# Nanobody replacements against a DUF3052 domain-containing protein

Target, a DUF3052 domain-containing protein from the Terrabacteria group: MSPERVYDKPVIDKLGVFPGARVAVMGVADPDFRAALEAHTQDITDGAPLPGTDLIFLAADSLAELASLGELERALKPNGAIWVVSRKGKAATIRDVDVIGAAKAAGLVDNKVVAFSPTHTALRLVIPRARRPATARR

Starting nanobody (VHH): EVQLVESGGGVVQPGRSLRLSCAASGFTISEYSMHWVRQAPGKGLEWIGNIMYKSTTNYNPSLKSLVTISRDDSTNTLYLQMNSLRAEDTAIYYCARVDDEDTELAYWGKGTLVTVSS

Computed backbone of the complex, before any changes:
Amino acid sequence: MSPERVYDKPVIDKLGVFPGARVAVMGVADPDFRAALEAHTQDITDGAPLPGTDLIFLAADSLAELASLGELERALKPNGAIWVVSRKGKAATIRDVDVIGAAKAAGLVDNKVVAFSPTHTALRLVIPRARRPATARR
Amino acid sequence: EVQLVESGGGVVQPGRSLRLSCAASGFTISEYSMHWVRQAPGKGLEWIGNIMYKSTTNYNPSLKSLVTISRDDSTNTLYLQMNSLRAEDTAIYYCARVDDEDTELAYWGKGTLVTVSS
């Protein structure tokens, strides 16, 4: 009997990386993540995202590192997401509420969390449907 | 397939406590914000509260002292503890999960009826 496959999903699949996705990686240095990302897409920018980016992975462990969310959101496709990757547990220097507060100030909302690695958590930020152009909601 | 199944409802006397359960399948409950919502007869939906990814809870201020939301990640189950029940707590109680695309509640159970009556 096979286990339920939803509970065993690889982290890269939980992050919503799909084949050919346009991805920006900003300070996320995890080699297992990088290898999995490269197996899914070649459209990877290290640093500032290109216009029309599907997914942005932002390493942030301080409020200062979250200050760019508004600029990053403008590069994002309307149905895209920003994953804020931060340290968890005793090593954490910011809380989820700090990330959520910064997201709200930038007009974004959180809707999912993933255990990114043994040391990091990832929080998914999206553009609310009310802020998307009508054509992008269709 | 995402499924949510509420249980634990029934007829209970005023002043008693009741714990409702919501069994989740098709996703990992700890990865999403999970919500309890109720609908009293002839009324609209009333948000009770949520439990977020790191177990932080937020409650409707009018209900905050009466309810506690928790979850058991090992059984993929959400709970609602209700204390000091009153007739106005008679309602269908739903658990719900947010959409994959934003924060709207998109996945709902069938609900479980709680009737507070002497």

The target site comprised strand residues V109–V114, L123, R124 and V126, with surrounding loops and helices that included Y7, K14, D96, R129 and R132. Numbering is sequential along each chain, not an antibody scheme. All structures and binding effects here were computed, so read them as predictions rather than measurements.

## G26E

G26E in CDR1 made the modelled interaction stronger and was kept. The starting nanobody had no reliable placement on the target, whereas this candidate did. E26 only grazed target Y7, so its direct contacts did not explain the gain.

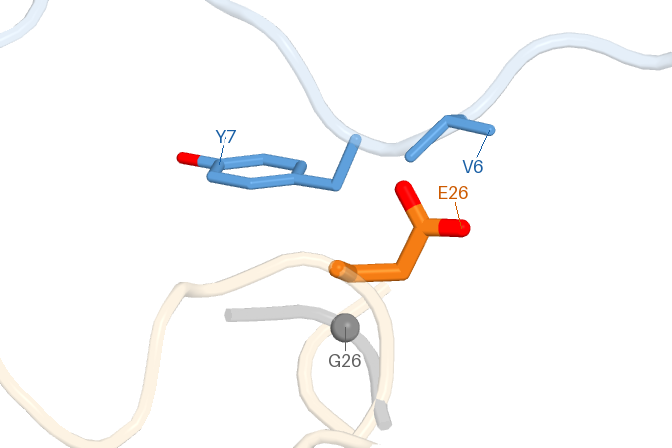
G26E beside target V6 and Y7, with the old residue gray, the new one orange and target residues blue. The close-ups each come from a single predicted structure, whose polar contacts are dashed; a bond that most other predictions lack is treated as absent in the text.

## Y32F, Y53F and E104R

With Y32F, Y53F and E104R, one in each CDR, the modelled interaction became far weaker than in the best design so far. Binder Y32 had hydrogen-bonded to target K112, binder Y53 to target D110 and nearby backbone, and binder E104 had formed a salt bridge with target R129. Removing the hydroxyls or reversing the charge could each explain why no dependable pose remained.

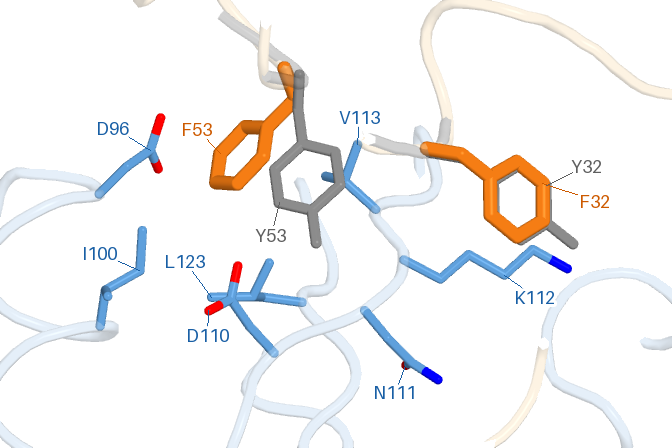
Y53F and Y32F near target D110–V113 and L123.

## F27P and Y53S

Combining F27P in CDR1 with Y53S in CDR2 weakened the modelled interaction greatly and left the pose uncertain. Serine was probably too small to reproduce tyrosine's packing on target D110–V113 and L123. Binder F27 had hardly touched the target, but proline may have distorted its loop.

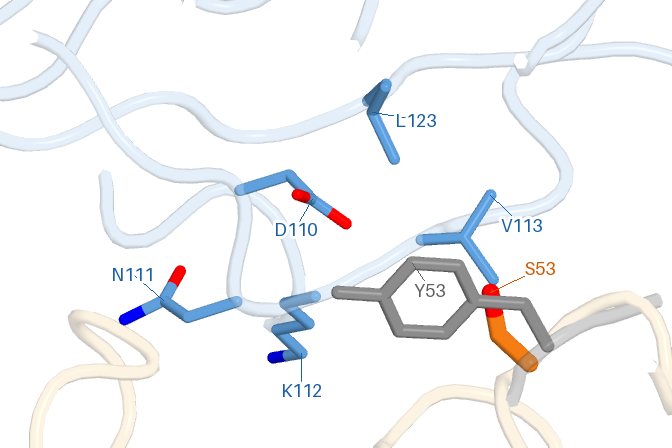
Y53S laid onto the earlier pose, with target D110–V113 and L123.

## D100Y and D102L

The CDR3 replacements D100Y and D102L gave a much weaker modelled interaction, without a reliable pose. Both aspartates had made backbone hydrogen bonds to target N111, and binder D102 had paired with target R129. Bulkier, uncharged side chains plausibly suited this arginine-rich patch less well.

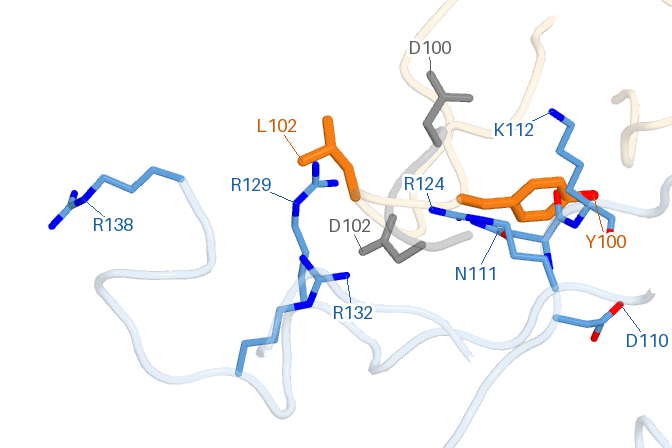
D100Y and D102L laid onto the earlier pose, near target N111, R124 and R129.

## T28D

T28D in CDR1 strengthened the modelled interaction and joined G26E in the best design so far. Threonine had only brushed target Y7 and K14, while aspartate packed against Y7. Its negative charge may also have suited the nearby lysine.

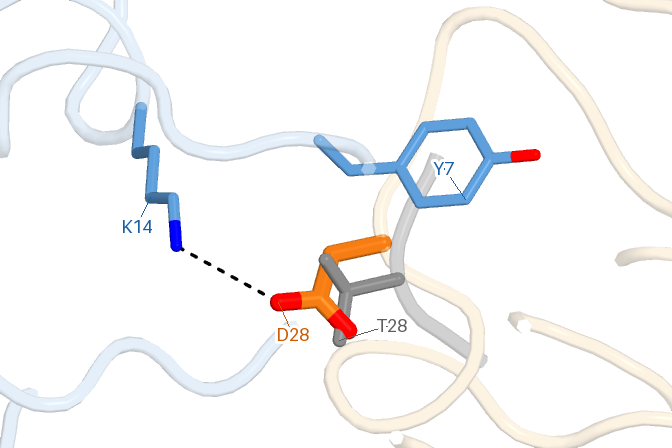
T28D with target Y7 and K14.

## E31D

The modelled interaction became far weaker with E31D in CDR1. Glutamate had formed a salt bridge with target K14, packed on K14, K112 and V113, and shared a backbone hydrogen bond with V113. Aspartate preserved the charge, yet the pose became uncertain, suggesting that glutamate's extra methylene supplied necessary reach.

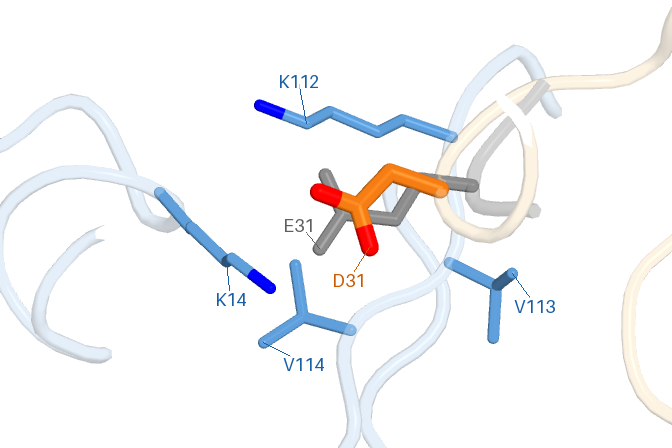
E31D with target K14 and K112–V114.

## Y53D

Y53D in CDR2 sharply weakened the modelled interaction. Tyrosine had hydrogen-bonded to target D110 while lying against N111–V113 and L123. This candidate could not be placed reliably, perhaps because it lost the ring and brought a like charge toward target D110.

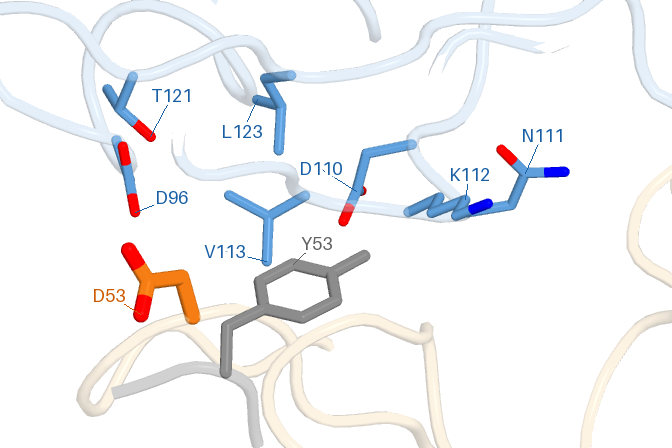
Y53D near target D96, D110–V113 and L123.

## D28Y and Y53W

Together, D28Y in CDR1 and Y53W in CDR2 left the modelled interaction much weaker and the pose unresolved. Tryptophan is aromatic, but it is larger than tyrosine and lacks its hydroxyl, so it may have fitted poorly beside target D110. Replacing the aspartate next to target Y7 could also have contributed.

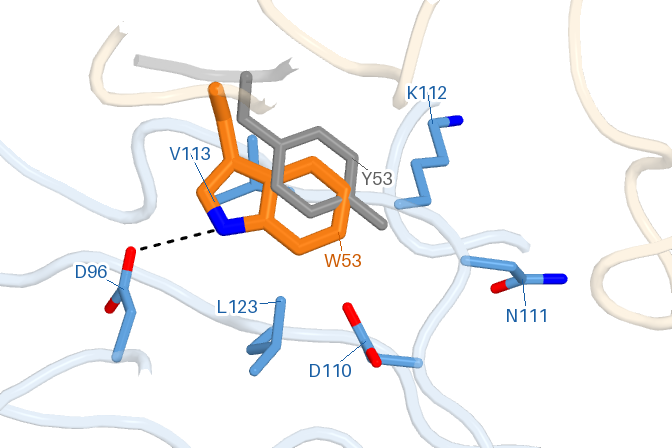
Y53W near target D110–V113 and L123.

## E101Y and T103D

E101Y and T103D in CDR3 left the modelled interaction essentially unchanged, so this candidate was not adopted. Binder Y101 gave up salt bridges to target R129 and R132. Binder D103 kept the packing on target V109, adding contact with P128 and a hydrogen bond to the R129 backbone. These gains and losses, with others elsewhere, may have cancelled.

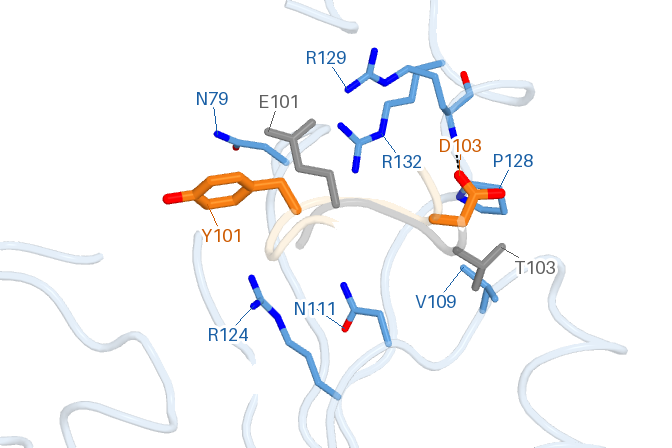
E101Y and T103D with target V109, P128, R129 and R132.

## Y32Q

The CDR1 replacement Y32Q produced a far weaker modelled interaction and no trustworthy pose. Tyrosine had both packed against and hydrogen-bonded to target K112. Glutamine can form hydrogen bonds, but probably could not replace the ring's broad surface against the lysine.

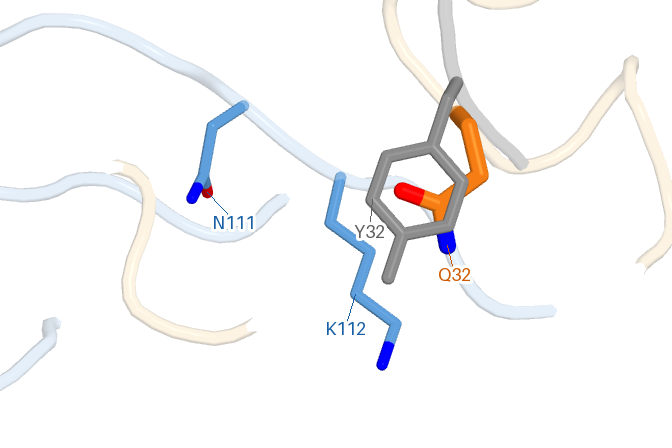
Y32Q with target N111 and K112.

## Y53Q

Y53Q in CDR2 made the modelled interaction much weaker. Tyrosine's contacts along target D110–V113 gave way to an uncertain pose. Since glutamine is neutral, charge repulsion alone was unlikely to explain this position's sensitivity.

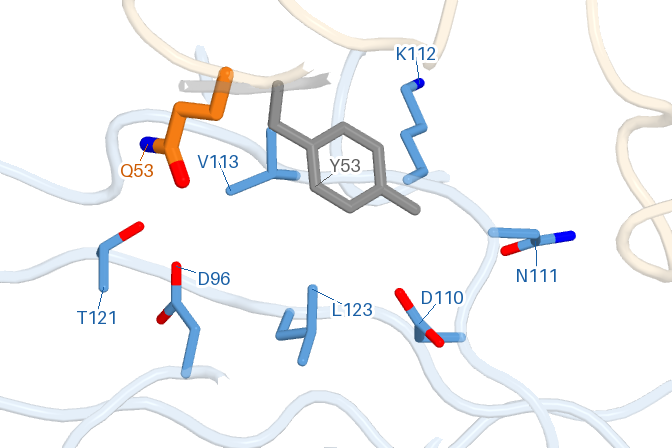
Y53Q near target D110–V113 and L123.

## S30N and D99G

The modelled interaction grew stronger with S30N in CDR1 and D99G in CDR3, and both were carried forward. Binder position 30 still only grazed target V113. Binder position 99 lost its salt bridge to target R129, but its neighbour D100 gained packing and a salt bridge with target R124. Glycine may have let the loop settle differently, although neither replacement was tested alone.

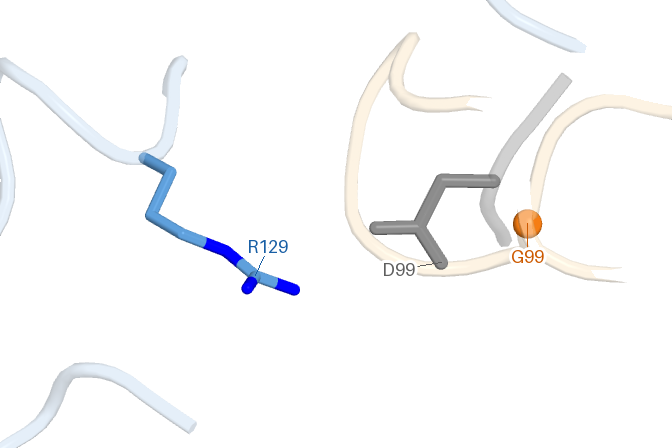
D99G with target R129.

## Y53H

With Y53H in CDR2, the modelled interaction was far weaker. Histidine retained the hydrogen bond to target D110 and much of the packing, but lost target L123 and the hydrogen bonds to the N111 and K112 backbone. The smaller ring apparently could not span everything tyrosine had reached.

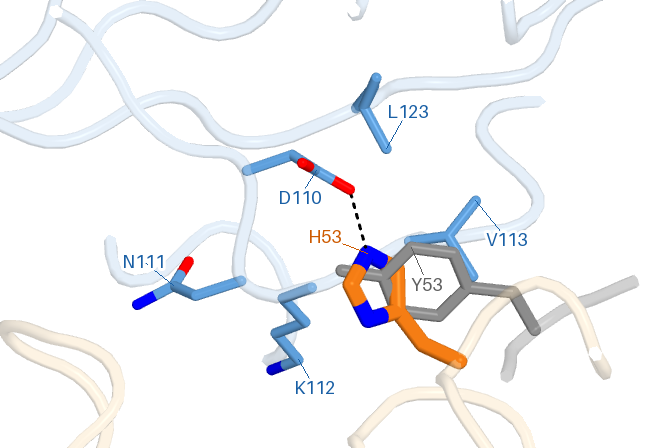
Y53H with target D110–V113 and L123.

## F27Y, Y53D and D100F

Changing all three CDRs through F27Y, Y53D and D100F greatly weakened the modelled interaction, leaving no credible pose. Y53D had already been damaging alone, and D100F removed the charge paired with target R124. Any effect of F27Y, near target Y7, could not be separated.

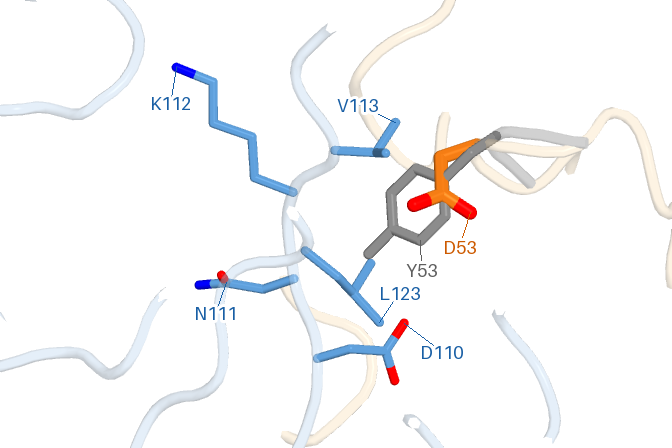
Y53D laid onto the earlier pose, with target D110–V113 and L123.

## E26G, E101Y and T103Y

E26G in CDR1 plus E101Y and T103Y in CDR3 yielded a much weaker modelled interaction and an uncertain placement. This candidate undid the helpful G26E, removed the charge paired with target R132, and put a bulky ring where threonine had rested on target V109. Any of these could have contributed.

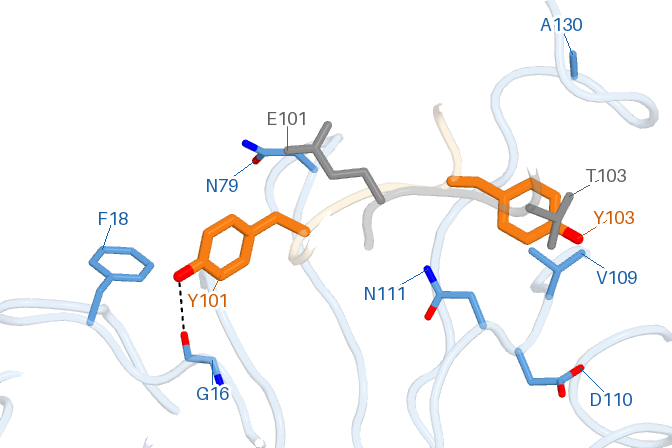
E101Y and T103Y near target N79 and V109–N111.

## N58K, E101Y and T103D

N58K in CDR2 plus E101Y and T103D in CDR3 strengthened the modelled interaction, and all were kept. Binder Y101 traded a salt bridge with target R132 for packing on target N79, while binder D103 again reached target P128 and the R129 backbone. Binder D102 also gained a salt bridge to target R132.

Binder position 58 had no steady target contact before or after. Although the CDR3 pair had been neutral earlier, S30N and D99G had been added since, so the gain could not be assigned to N58K.

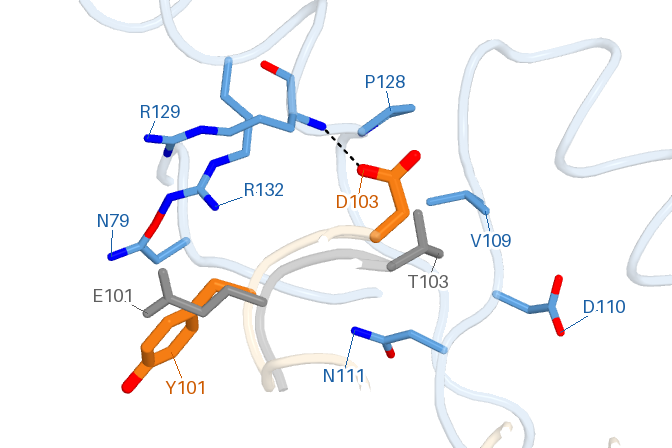
E101Y and T103D with target N79, V109, P128, R129 and R132.

## D28W

D28W in CDR1 made the modelled interaction far weaker. In the best design so far, this aspartate formed a salt bridge with target K14. Tryptophan instead packed on target E4 and Y7 and hydrogen-bonded to the Y7 backbone, while binder E31 and Y53 lost some strand packing. The new peripheral contacts apparently did not compensate.

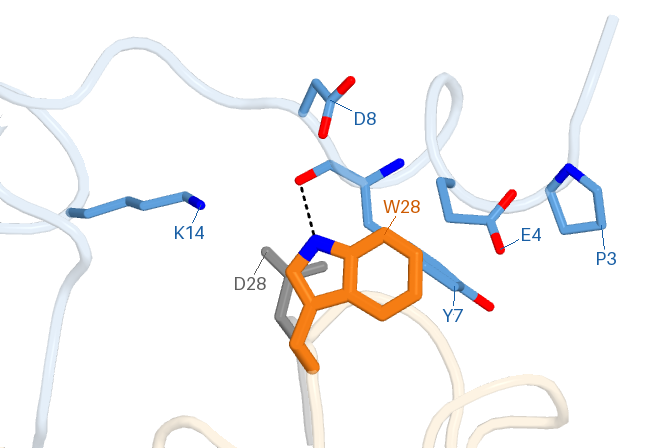
D28W with target E4, Y7 and K14.

## K54A and D100Y

A much weaker modelled interaction followed K54A in CDR2 and D100Y in CDR3. Their respective salt bridges to target D96 and R124 disappeared. The new tyrosine packed on target K112 and R124, but the pose shifted and binder D102 lost its bridge to target R132. Lost charge pairing probably outweighed the added packing.

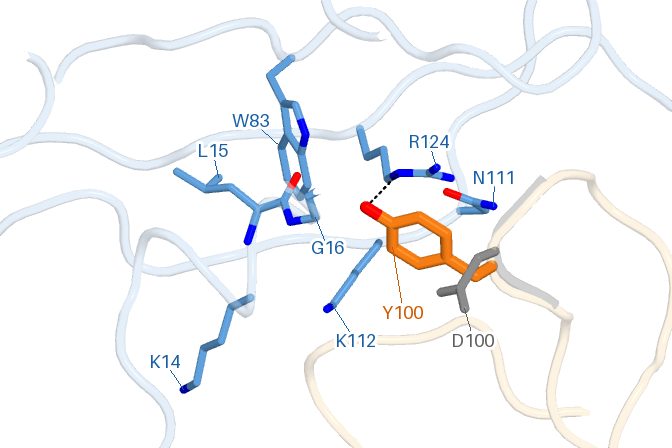
D100Y near target N111, K112 and R124.

## The overall best design

The best candidate carried G26E, T28D, S30N, N58K, D99G, E101Y and T103D. Its modelled interaction was far stronger than the starting nanobody's, with a confidently predicted interface.

Its sequence: EVQLVESGGGVVQPGRSLRLSCAASEFDINEYSMHWVRQAPGKGLEWIGNIMYKSTTKYNPSLKSLVTISRDDSTNTLYLQMNSLRAEDTAIYYCARVGDYDDELAYWGKGTLVTVSS

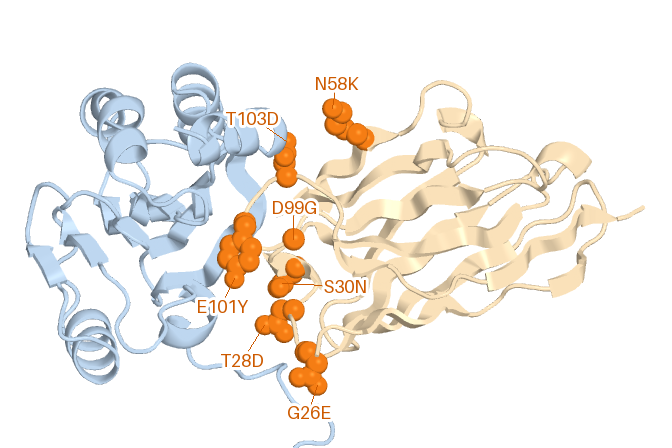
The whole final complex, with the target pale blue, the binder pale orange and side chains that differ from the start as orange spheres.

## What this target wants from a binder

Along the target's D110–V113 strand, the predictions favored tyrosines at binder positions 32 and 53, combining ring packing with hydrogen bonds. Binder position 31 favored glutamate, apparently long enough to reach target K14 while its backbone paired with target V113.

Around that core, they favored complementary charges: binder D28 with target K14, binder K54 with target D96, binder D100 with target R124, and binder D102 with target R129 and R132. Glutamate was preferred to glycine at binder position 26. The best CDR3 also had a flexible G99, an aromatic Y101 and a small, acidic D103, though these were only tested in combinations.

The predictions argued against replacing either core tyrosine, shortening binder E31, or exchanging the aspartates at binder positions 28, 100 and 102 for bulky, uncharged residues, with the evidence for the last two coming from combined replacements.